Mutating an antibody Fv against an Enterococcus N-acetyltransferase domain-containing protein

The antibody covered a stretch of beta sheet, including an exposed strand edge, and a neighbouring helix on its target, an N-acetyltransferase domain-containing protein from Enterococcus. All structures and effects described here came from comparing computed models, and none was measured.

Target sequence: MKEHLMEVQVICYQKQVIGIVEAHEINYSLRSAYLSYWLDRNFQQKGIMSKAISDFLTYLYSSRSLKHFFLVINCQNTRSIRLAQKLGFHLEGYASEFQFEAQFLPDCYFFHLNYQP

Starting antibody: VH: EVQLQESGPSLVKPSQTLSLTCSVTGDSIDLGYSSWIRKFPGNKLEYMGYISGDGRTKYHPSLKSRISITRDTSKNQYYLQLNSVTTEDTATYYCARSGLYYWGQGTSVTVSS VL: DIVLTQSPATLSVTPGDSVSLSCRASQSVIDFLHWYQQKSHESPRLLIKYASMLESGIPSRFSGSGSGTDFTLSINSVETEDFGMYFCQQQSSYPKTFGGGTKLEIK

Here is the predicted structure of the unmutated complex.
């Protein structure tokens, strides 16, 4: 059995990489991972990143047996907050309240998705 | 499917400690927040506090001298203890998880002599 | 603590009426405001999340609007199954707090 410490997928448009989605801090025992993503500002339209993350979640669930996904989002990043809400993530609170390492991220929200395919 | 169920006594005498259990299936209490909420007669809801997946707790300021929320991850259960109860603690007690998306059925607790 | 003030406290209506329930926060909760229904002897049921997002499986006659401090839950053409208590709940600041509730009852 191979353990993957990180999973990454790229988003391409006309042979150009315009973004990424990744899973990191993977815990196979708890079936959990943190997600991060980036999309070029010229391609920030509704639907692109939402679709990419949805497909990635399906892959992580089906191929890696991951079920619990976390997002740590700066409180001022309204676009990412809205995306997390639309994808069905539940706001748990401030990241600093949940994890010790997150004490150095005082202005971040902690979102959790218990993925239900 | 995620299910939460409260259990414990329905009657507690004043000055005693109220102890309740939330049994969780279909989800892991090692992740996220596990909360207790109560509903008083008259339909007032009060968020009492939580225990996080890594064991950190935070309580409603009005309760912090009397409340303890603990967990047993091997049983996937978390617990409420409320010390020195009075008749004002008579309520229906709920456990809730995932930003209060999942709720237990509630357990009615009466504090009386 | 953020105080949520719901009005009216009681709303008496006939099935078929359309109604609006108000929730006002003592400070901005952005859109981290949720609406719950609670019928007698049941646990709260999530209706609207993040001010305006209809929860899966909830009838489309329910809708939510607002942001910041002023929020509204609307029920278009009330059905007999809709009678009960309605609570707003915020999670912008610790501790999470609830409104005092609006009782929707048959006239």
């Amino acid at each position: 059995m191979k353990e993957h410490l990180m999973e990454v997928q790229v988003i391409c448009y006309q042979k150009q990489v315009i973004g990424i989605v990744e899973a990191h801090e993977i815990n196979y025992s708890l079936r959990s991972a943190y997600l991060s993503y980036w999309l070029d500002r010229n391609f920030q339209q509704k639907g692109i990143m939402s679709k990419a993350i949805s497909d990635f979640l399906t892959y992580l669930y089906s191929s890696r047996s991951l079920k619990h996904f976390f997002l740590v989002i700066n409180c001022q990043n309204t676009r990412s907050i809205r995306l997390a809400q639309k994808l069905g993530f539940h706001l748990e609170g401030y990241a600093s309240e949940f994890q010790f390492e997150a004490q150095f991220l005082p202005d971040c929200y902690f979102f959790h998705l218990n993925y239900q395919p | 499917e995620v299910q939460l169920q409260e259990s414990g006594p329905s009657l507690v005498k004043p000055s005693q400690t109220l102890s309740l259990t939330c049994s969780v299936t279909g989800d892991s209490i090692d992740l996220g927040y596990s909360s207790w909420i109560r509903k008083f007669p008259g339909n007032k809801l009060e968020y009492m506090g939580y225990i996080s997946g890594d064991g950190r707790t935070k309580y409603h300021p009005s309760l912090k001298s009397r409340i303890s929320i603990t967990r047993d991850t091997s049983k996937n259960q978390y617990y409420l203890q409320l010390n020195s109860v009075t008749t004002e603690d008579t309520a229906t007690y709920y456990c809730a998880r995932s930003g209060l998306y999942y709720w237990g059925q509630g357990t009615s607790v009466t504090v009386s002599s | 603590d953020i105080v949520l003030t719901q009005s009216p406290a009681t709303l008496s209506v006939t099935p078929g009426d359309s109604v609006s329930l108000s929730c006002r926060a003592s400070q901005s909760v952005i859109d981290f405001l949720h609406w719950y229904q609670q019928k007698s002897h049941e646990s709260p049921r999530l209706l609207i999340k993040y001010a305006s997002m209809l929860e899966s499986g909830i009838p489309s006659r329910f809708s939510g609007s607002g942001s910041g401090t002023d929020f509204t839950l609307s029920i278009n053409s009330v059905e007999t199954e809709d009678f009960g208590m309605y609570f707003c709940q915020q999670q912008s600041s610790y501790p999470k707090t609830f409104g005092g509730g609006t009782k929707l009852e048959i006239k």

Numbering runs sequentially along each chain, and antibody residues are marked heavy or light. Initially, the light chain lay against target Ile81, Gln85 and Leu91, while the heavy chain reached from target Leu30 and His68 across to Phe98. Each round modified the template, meaning the best design so far.

1. The first round put leucine in place of heavy Asp30, arginine in place of heavy Asp54 and phenylalanine in place of light Tyr94. Heavy Asp30 had rested on target Leu30, heavy Asp54 had grazed target Phe98 and Gln99, and the tyrosine had no stable partner. Together the mutations were predicted to improve binding, and they entered the template. The leucine stayed on target Leu30, while the arginine packed against Phe98 and Gln99 and hydrogen-bonded to the latter. The phenylalanine remained unengaged. A better hydrophobic match and a longer reach may both have helped, but neither was tested alone.

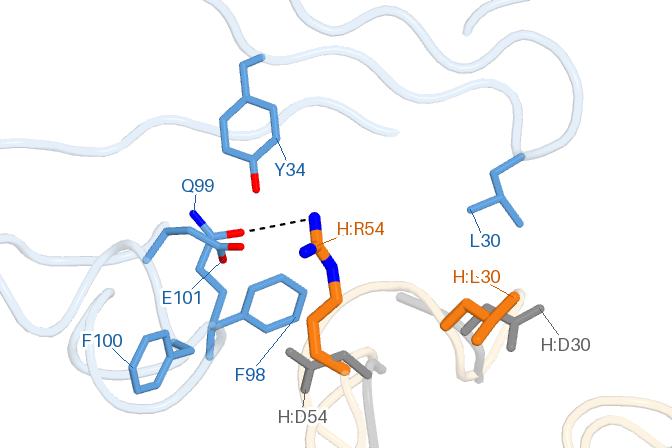
Arginine in place of heavy Asp54 and leucine in place of heavy Asp30 near target Leu30, Phe98 and Gln99, with old side chains gray, new ones orange and target residues blue. Here and below, any dashes link polar atoms that lie close in one sampled model; the text follows the consensus of the predictions, so the two can differ.

2. Arginine in place of heavy Ser98 came with asparagine in place of heavy Tyr102. The serine had brushed target His90, Glu92 and His112, and the tyrosine had hydrogen-bonded to target Gln116. This variant was predicted to bind more weakly and was dropped. The arginine lay against target Asn114, but the asparagine found no lasting contact. Either the lost bond or the arginine's bulk could have been responsible.

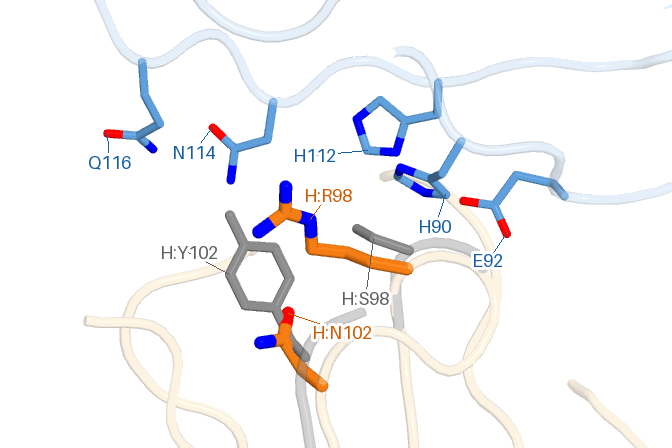
Arginine in place of heavy Ser98 and asparagine in place of heavy Tyr102, with target His90, Asn114 and Gln116.

3. Arginine went in place of both heavy Leu31 and light Gln91. The leucine had nestled among target Leu30, His68 and Phe70, and the glutamine had bonded to the backbone of target Leu91. The pair was predicted to destabilize the complex severely, so the template stood. The antibody could not be placed reliably, leaving no new contacts to interpret. Burying a long, charged side chain at either site was plausibly costly.

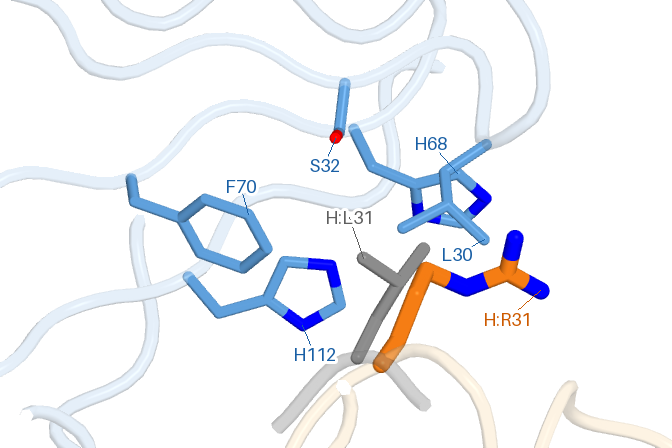
Arginine in place of heavy Leu31, with target Leu30, His68 and Phe70.

4. Glycine in place of heavy Ser98 removed the side chain that skimmed target His90, Glu92 and His112. Predicted binding was essentially unchanged, and serine was retained. The glycine just reached target His90, and neighbouring heavy Gly99 lost a backbone hydrogen bond to target Glu92. The serine side chain apparently contributed little.

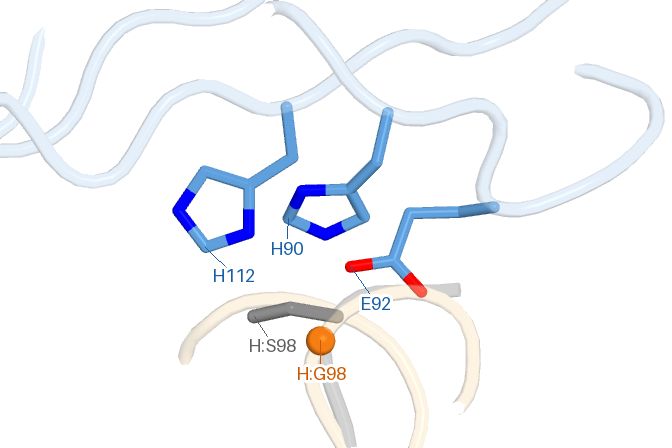
Glycine in place of heavy Ser98, with target His90, Glu92 and His112.

5. Alanine in place of heavy Tyr50 removed a ring that had only glancing contact with target Glu97. The complex was predicted to be about as stable as before, and the template kept its tyrosine. The alanine made no persistent contact, but light Ser92 and Lys96 gained hydrogen bonds to the target, perhaps offsetting those lost by the heavy chain.

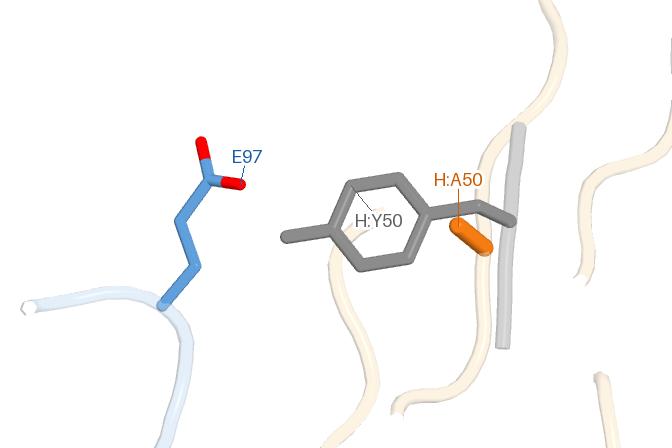
Alanine in place of heavy Tyr50, with target Glu97.

6. Serine in place of heavy Arg54 was paired with isoleucine in place of light Tyr50. The arginine had engaged target Phe98 and Gln99, while the tyrosine had leaned on target Gln85 and bonded to the backbone of Phe89 and Leu91. The result was expected to be a weaker binder and was set aside. The serine lost touch with the target, and the isoleucine merely packed against target Leu91. Both positions gave up hydrogen bonds, so either could have explained the decline.

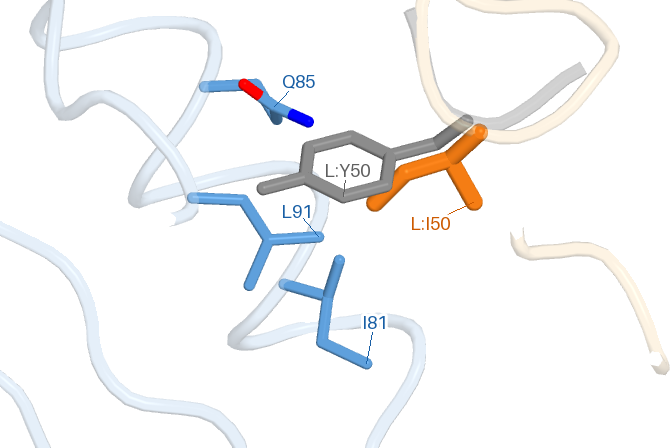
Isoleucine in place of light Tyr50 near target Ile81, Gln85 and Leu91, with the old antibody overlaid on the new pose.

7. Glutamate in place of light Met53 changed a residue that lay along target Gln85 and Lys86. It was predicted to impair binding, and methionine stayed. The glutamate formed a salt bridge with target Arg82 but gave up the earlier packing. A surface ion pair competes with water, and this one probably did not repay that loss.

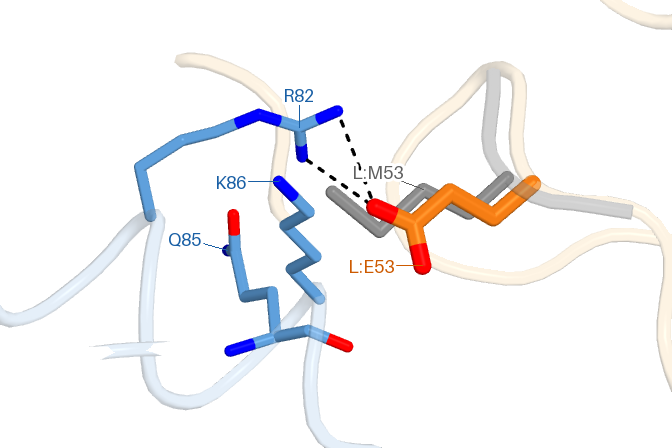
Glutamate in place of light Met53, with target Arg82, Gln85 and Lys86.

8. Asparagine in place of heavy Gly53 added a side chain where the antibody had scarcely reached target Phe98. This single mutation was predicted to stabilize the complex and was carried forward. The asparagine hydrogen-bonded to target Tyr34 and packed against Phe110. The antibody also shifted, so that heavy Tyr50 bonded to the backbone of target Tyr94, and the heavy Leu31 backbone to target His112. The gain likely reflected both the new amide and this reseating.

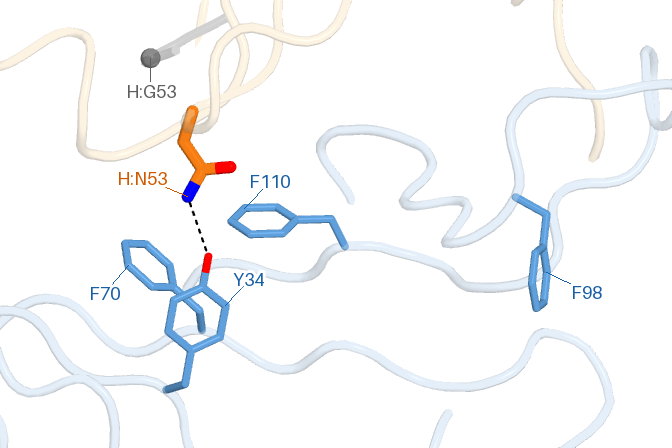
Asparagine in place of heavy Gly53, with target Tyr34, Phe98 and Phe110.

9. Phenylalanine was tried in place of light Ser92, whose backbone had bonded to target Tyr109. The variant was predicted to bind about equally well and was not adopted. That bond persisted and the ring added no packing of its own, suggesting that this position worked mainly through its backbone.

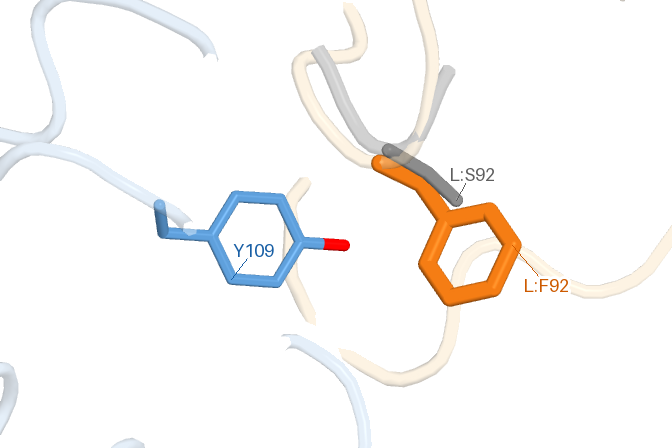
Phenylalanine in place of light Ser92, with target Tyr109.

10. This round combined serine in place of heavy Gly99, tryptophan in place of light Asp31 and asparagine in place of light Ser92. The glycine had grazed target Leu91 and Glu92, the aspartate had a salt bridge to target Arg82 and a hydrogen bond to Gln85, and light Ser92 had its backbone bond to target Tyr109. A far weaker binder was expected, and all three were discarded. The modelled placement was too uncertain to show why. Losing the charge pair or crowding the glycine site were possible causes.

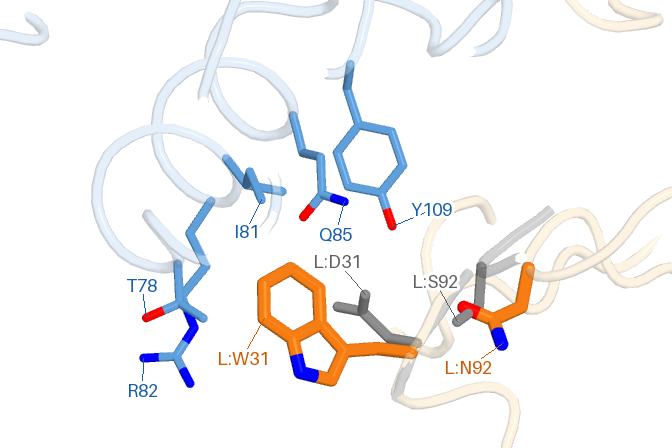
Tryptophan in place of light Asp31 and asparagine in place of light Ser92, with target Arg82, Gln85 and Tyr109.

11. Isoleucine in place of light Val29 enlarged a residue with no regular target contact. Little change in binding was predicted, and valine remained. The isoleucine did not engage the target either, which probably explained the indifference.

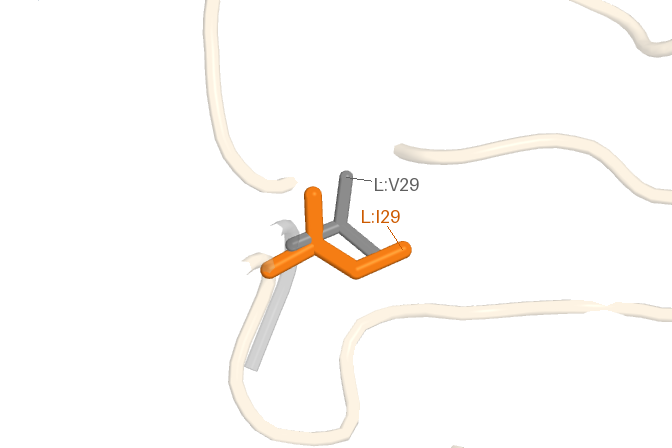
Isoleucine in place of light Val29, with no target residue near enough to draw.

12. Leucine went in place of heavy Tyr33, serine in place of light Phe32 and valine in place of light Ser93. The tyrosine had covered target Glu92, Gly93 and Phe110 and bonded to Glu92 and Tyr94. The phenylalanine had rested on target Ile81 and Tyr109, while light Ser93 had brushed target Tyr94 and Leu105. The combination was predicted to impair binding greatly and was rejected. In a shifted pose, the leucine met target Phe98, and the other two hardly made contact. Removing two aromatic rings was the likeliest cause, though their shares could not be separated.

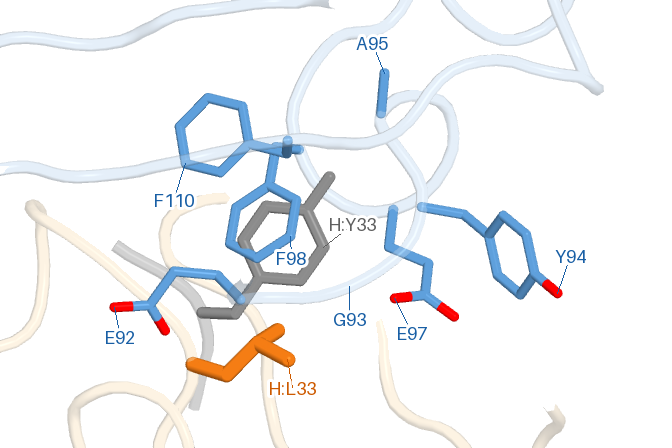
Leucine in place of heavy Tyr33, with target Glu92, Gly93, Tyr94, Phe98 and Phe110.

13. Asparagine in place of heavy Ser28 accompanied arginine in place of heavy Lys58. The serine had lightly touched target Leu30, and the lysine had no consistent partner. Predicted to bind more tightly, this design became the template. The asparagine packed against target Leu30, and the arginine formed a salt bridge with target Asp107. Either may have helped, since each added a contact where the old residue had offered little.

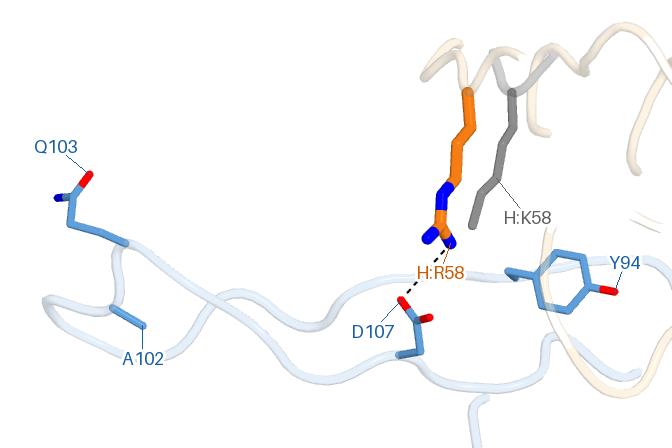
Arginine in place of heavy Lys58, with target Tyr94 and Asp107.

14. Phenylalanine in place of heavy Tyr33 was combined with proline in place of light Ser92. The tyrosine's hydroxyl had bonded to the backbone of target Tyr94, and the serine's backbone to target Tyr109. These mutations were predicted to destabilize the complex and were not kept. Both bonds vanished, although the proline packed against those two target tyrosines. The pose shifted, bringing the phenylalanine against target Glu97 and Phe98 and taking heavy Asn53 off target Tyr34 and Phe110. The missing hydroxyl or proline's constrained backbone might have unseated the antibody.

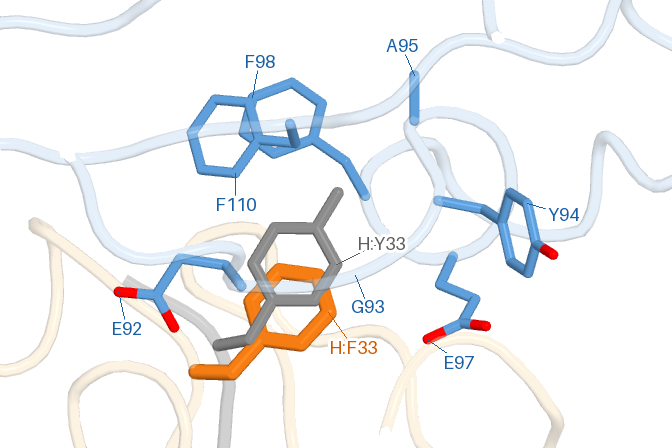
Phenylalanine in place of heavy Tyr33, with target Glu92, Tyr94, Glu97 and Phe98.

15. Leucine was put in place of light Phe94, which by now rested on target Tyr94. The variant was predicted to bind more weakly, so phenylalanine stayed. The leucine still touched that tyrosine, but light Lys96 no longer did, and light Ser92 lost its bond to target Tyr109. A flat ring may have supported this loop better than a branched side chain.

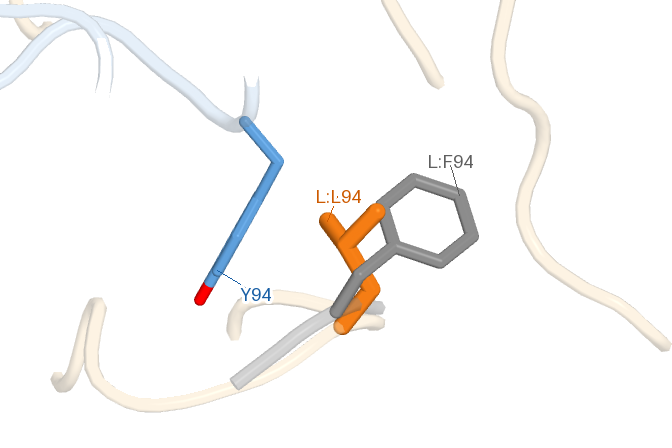
Leucine in place of light Phe94, with target Tyr94.

The best design was the template from round 13, which was confidently modelled and predicted to bind far more tightly than the starting antibody. Its new residues were heavy Asn28, Leu30, Asn53, Arg54 and Arg58, and light Phe94.

Final antibody: VH: EVQLQESGPSLVKPSQTLSLTCSVTGDNILLGYSSWIRKFPGNKLEYMGYISNRGRTRYHPSLKSRISITRDTSKNQYYLQLNSVTTEDTATYYCARSGLYYWGQGTSVTVSS VL: DIVLTQSPATLSVTPGDSVSLSCRASQSVIDFLHWYQQKSHESPRLLIKYASMLESGIPSRFSGSGSGTDFTLSINSVETEDFGMYFCQQQSSFPKTFGGGTKLEIK

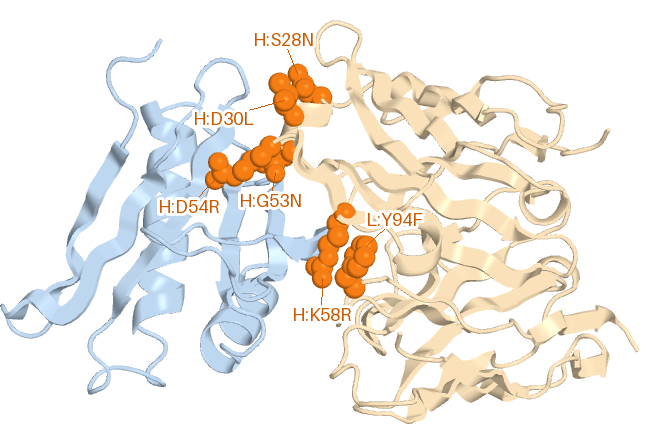
The whole final complex, with the target pale blue, the antibody pale orange and the side chains that differ from the start as orange spheres.

The predictions favored a binder that hydrogen-bonded along the target strand from His90 to Tyr94, largely to its backbone. Heavy Tyr33 and Tyr50 and light Tyr50, Gln91 and Lys96 supplied polar groups for this, although heavy Tyr50 had been dispensable before the pose shifted. Aromatic packing surrounded these bonds, with heavy Tyr33 on target Gly93 and Phe110, light Phe32 on target Ile81 and Tyr109, and light Phe94 on target Tyr94.

Farther out, the models favored leucines at heavy 30 and 31 against target Leu30, a small amide at heavy 53 beside target Tyr34 and Phe110, and complementary charges. Light Asp31 paired with target Arg82, heavy Arg58 with target Asp107, and heavy Arg54, having changed partners, with target Glu25. Many of these preferences rested on contacts or grouped mutations.

The predictions argued against trading methionine packing for a salt bridge at light 53, or the ring for leucine at light 94. They also disfavored combinations that stripped away central rings and hydroxyls, removed the light Asp31 charge, or put arginine at heavy 31 and light 91.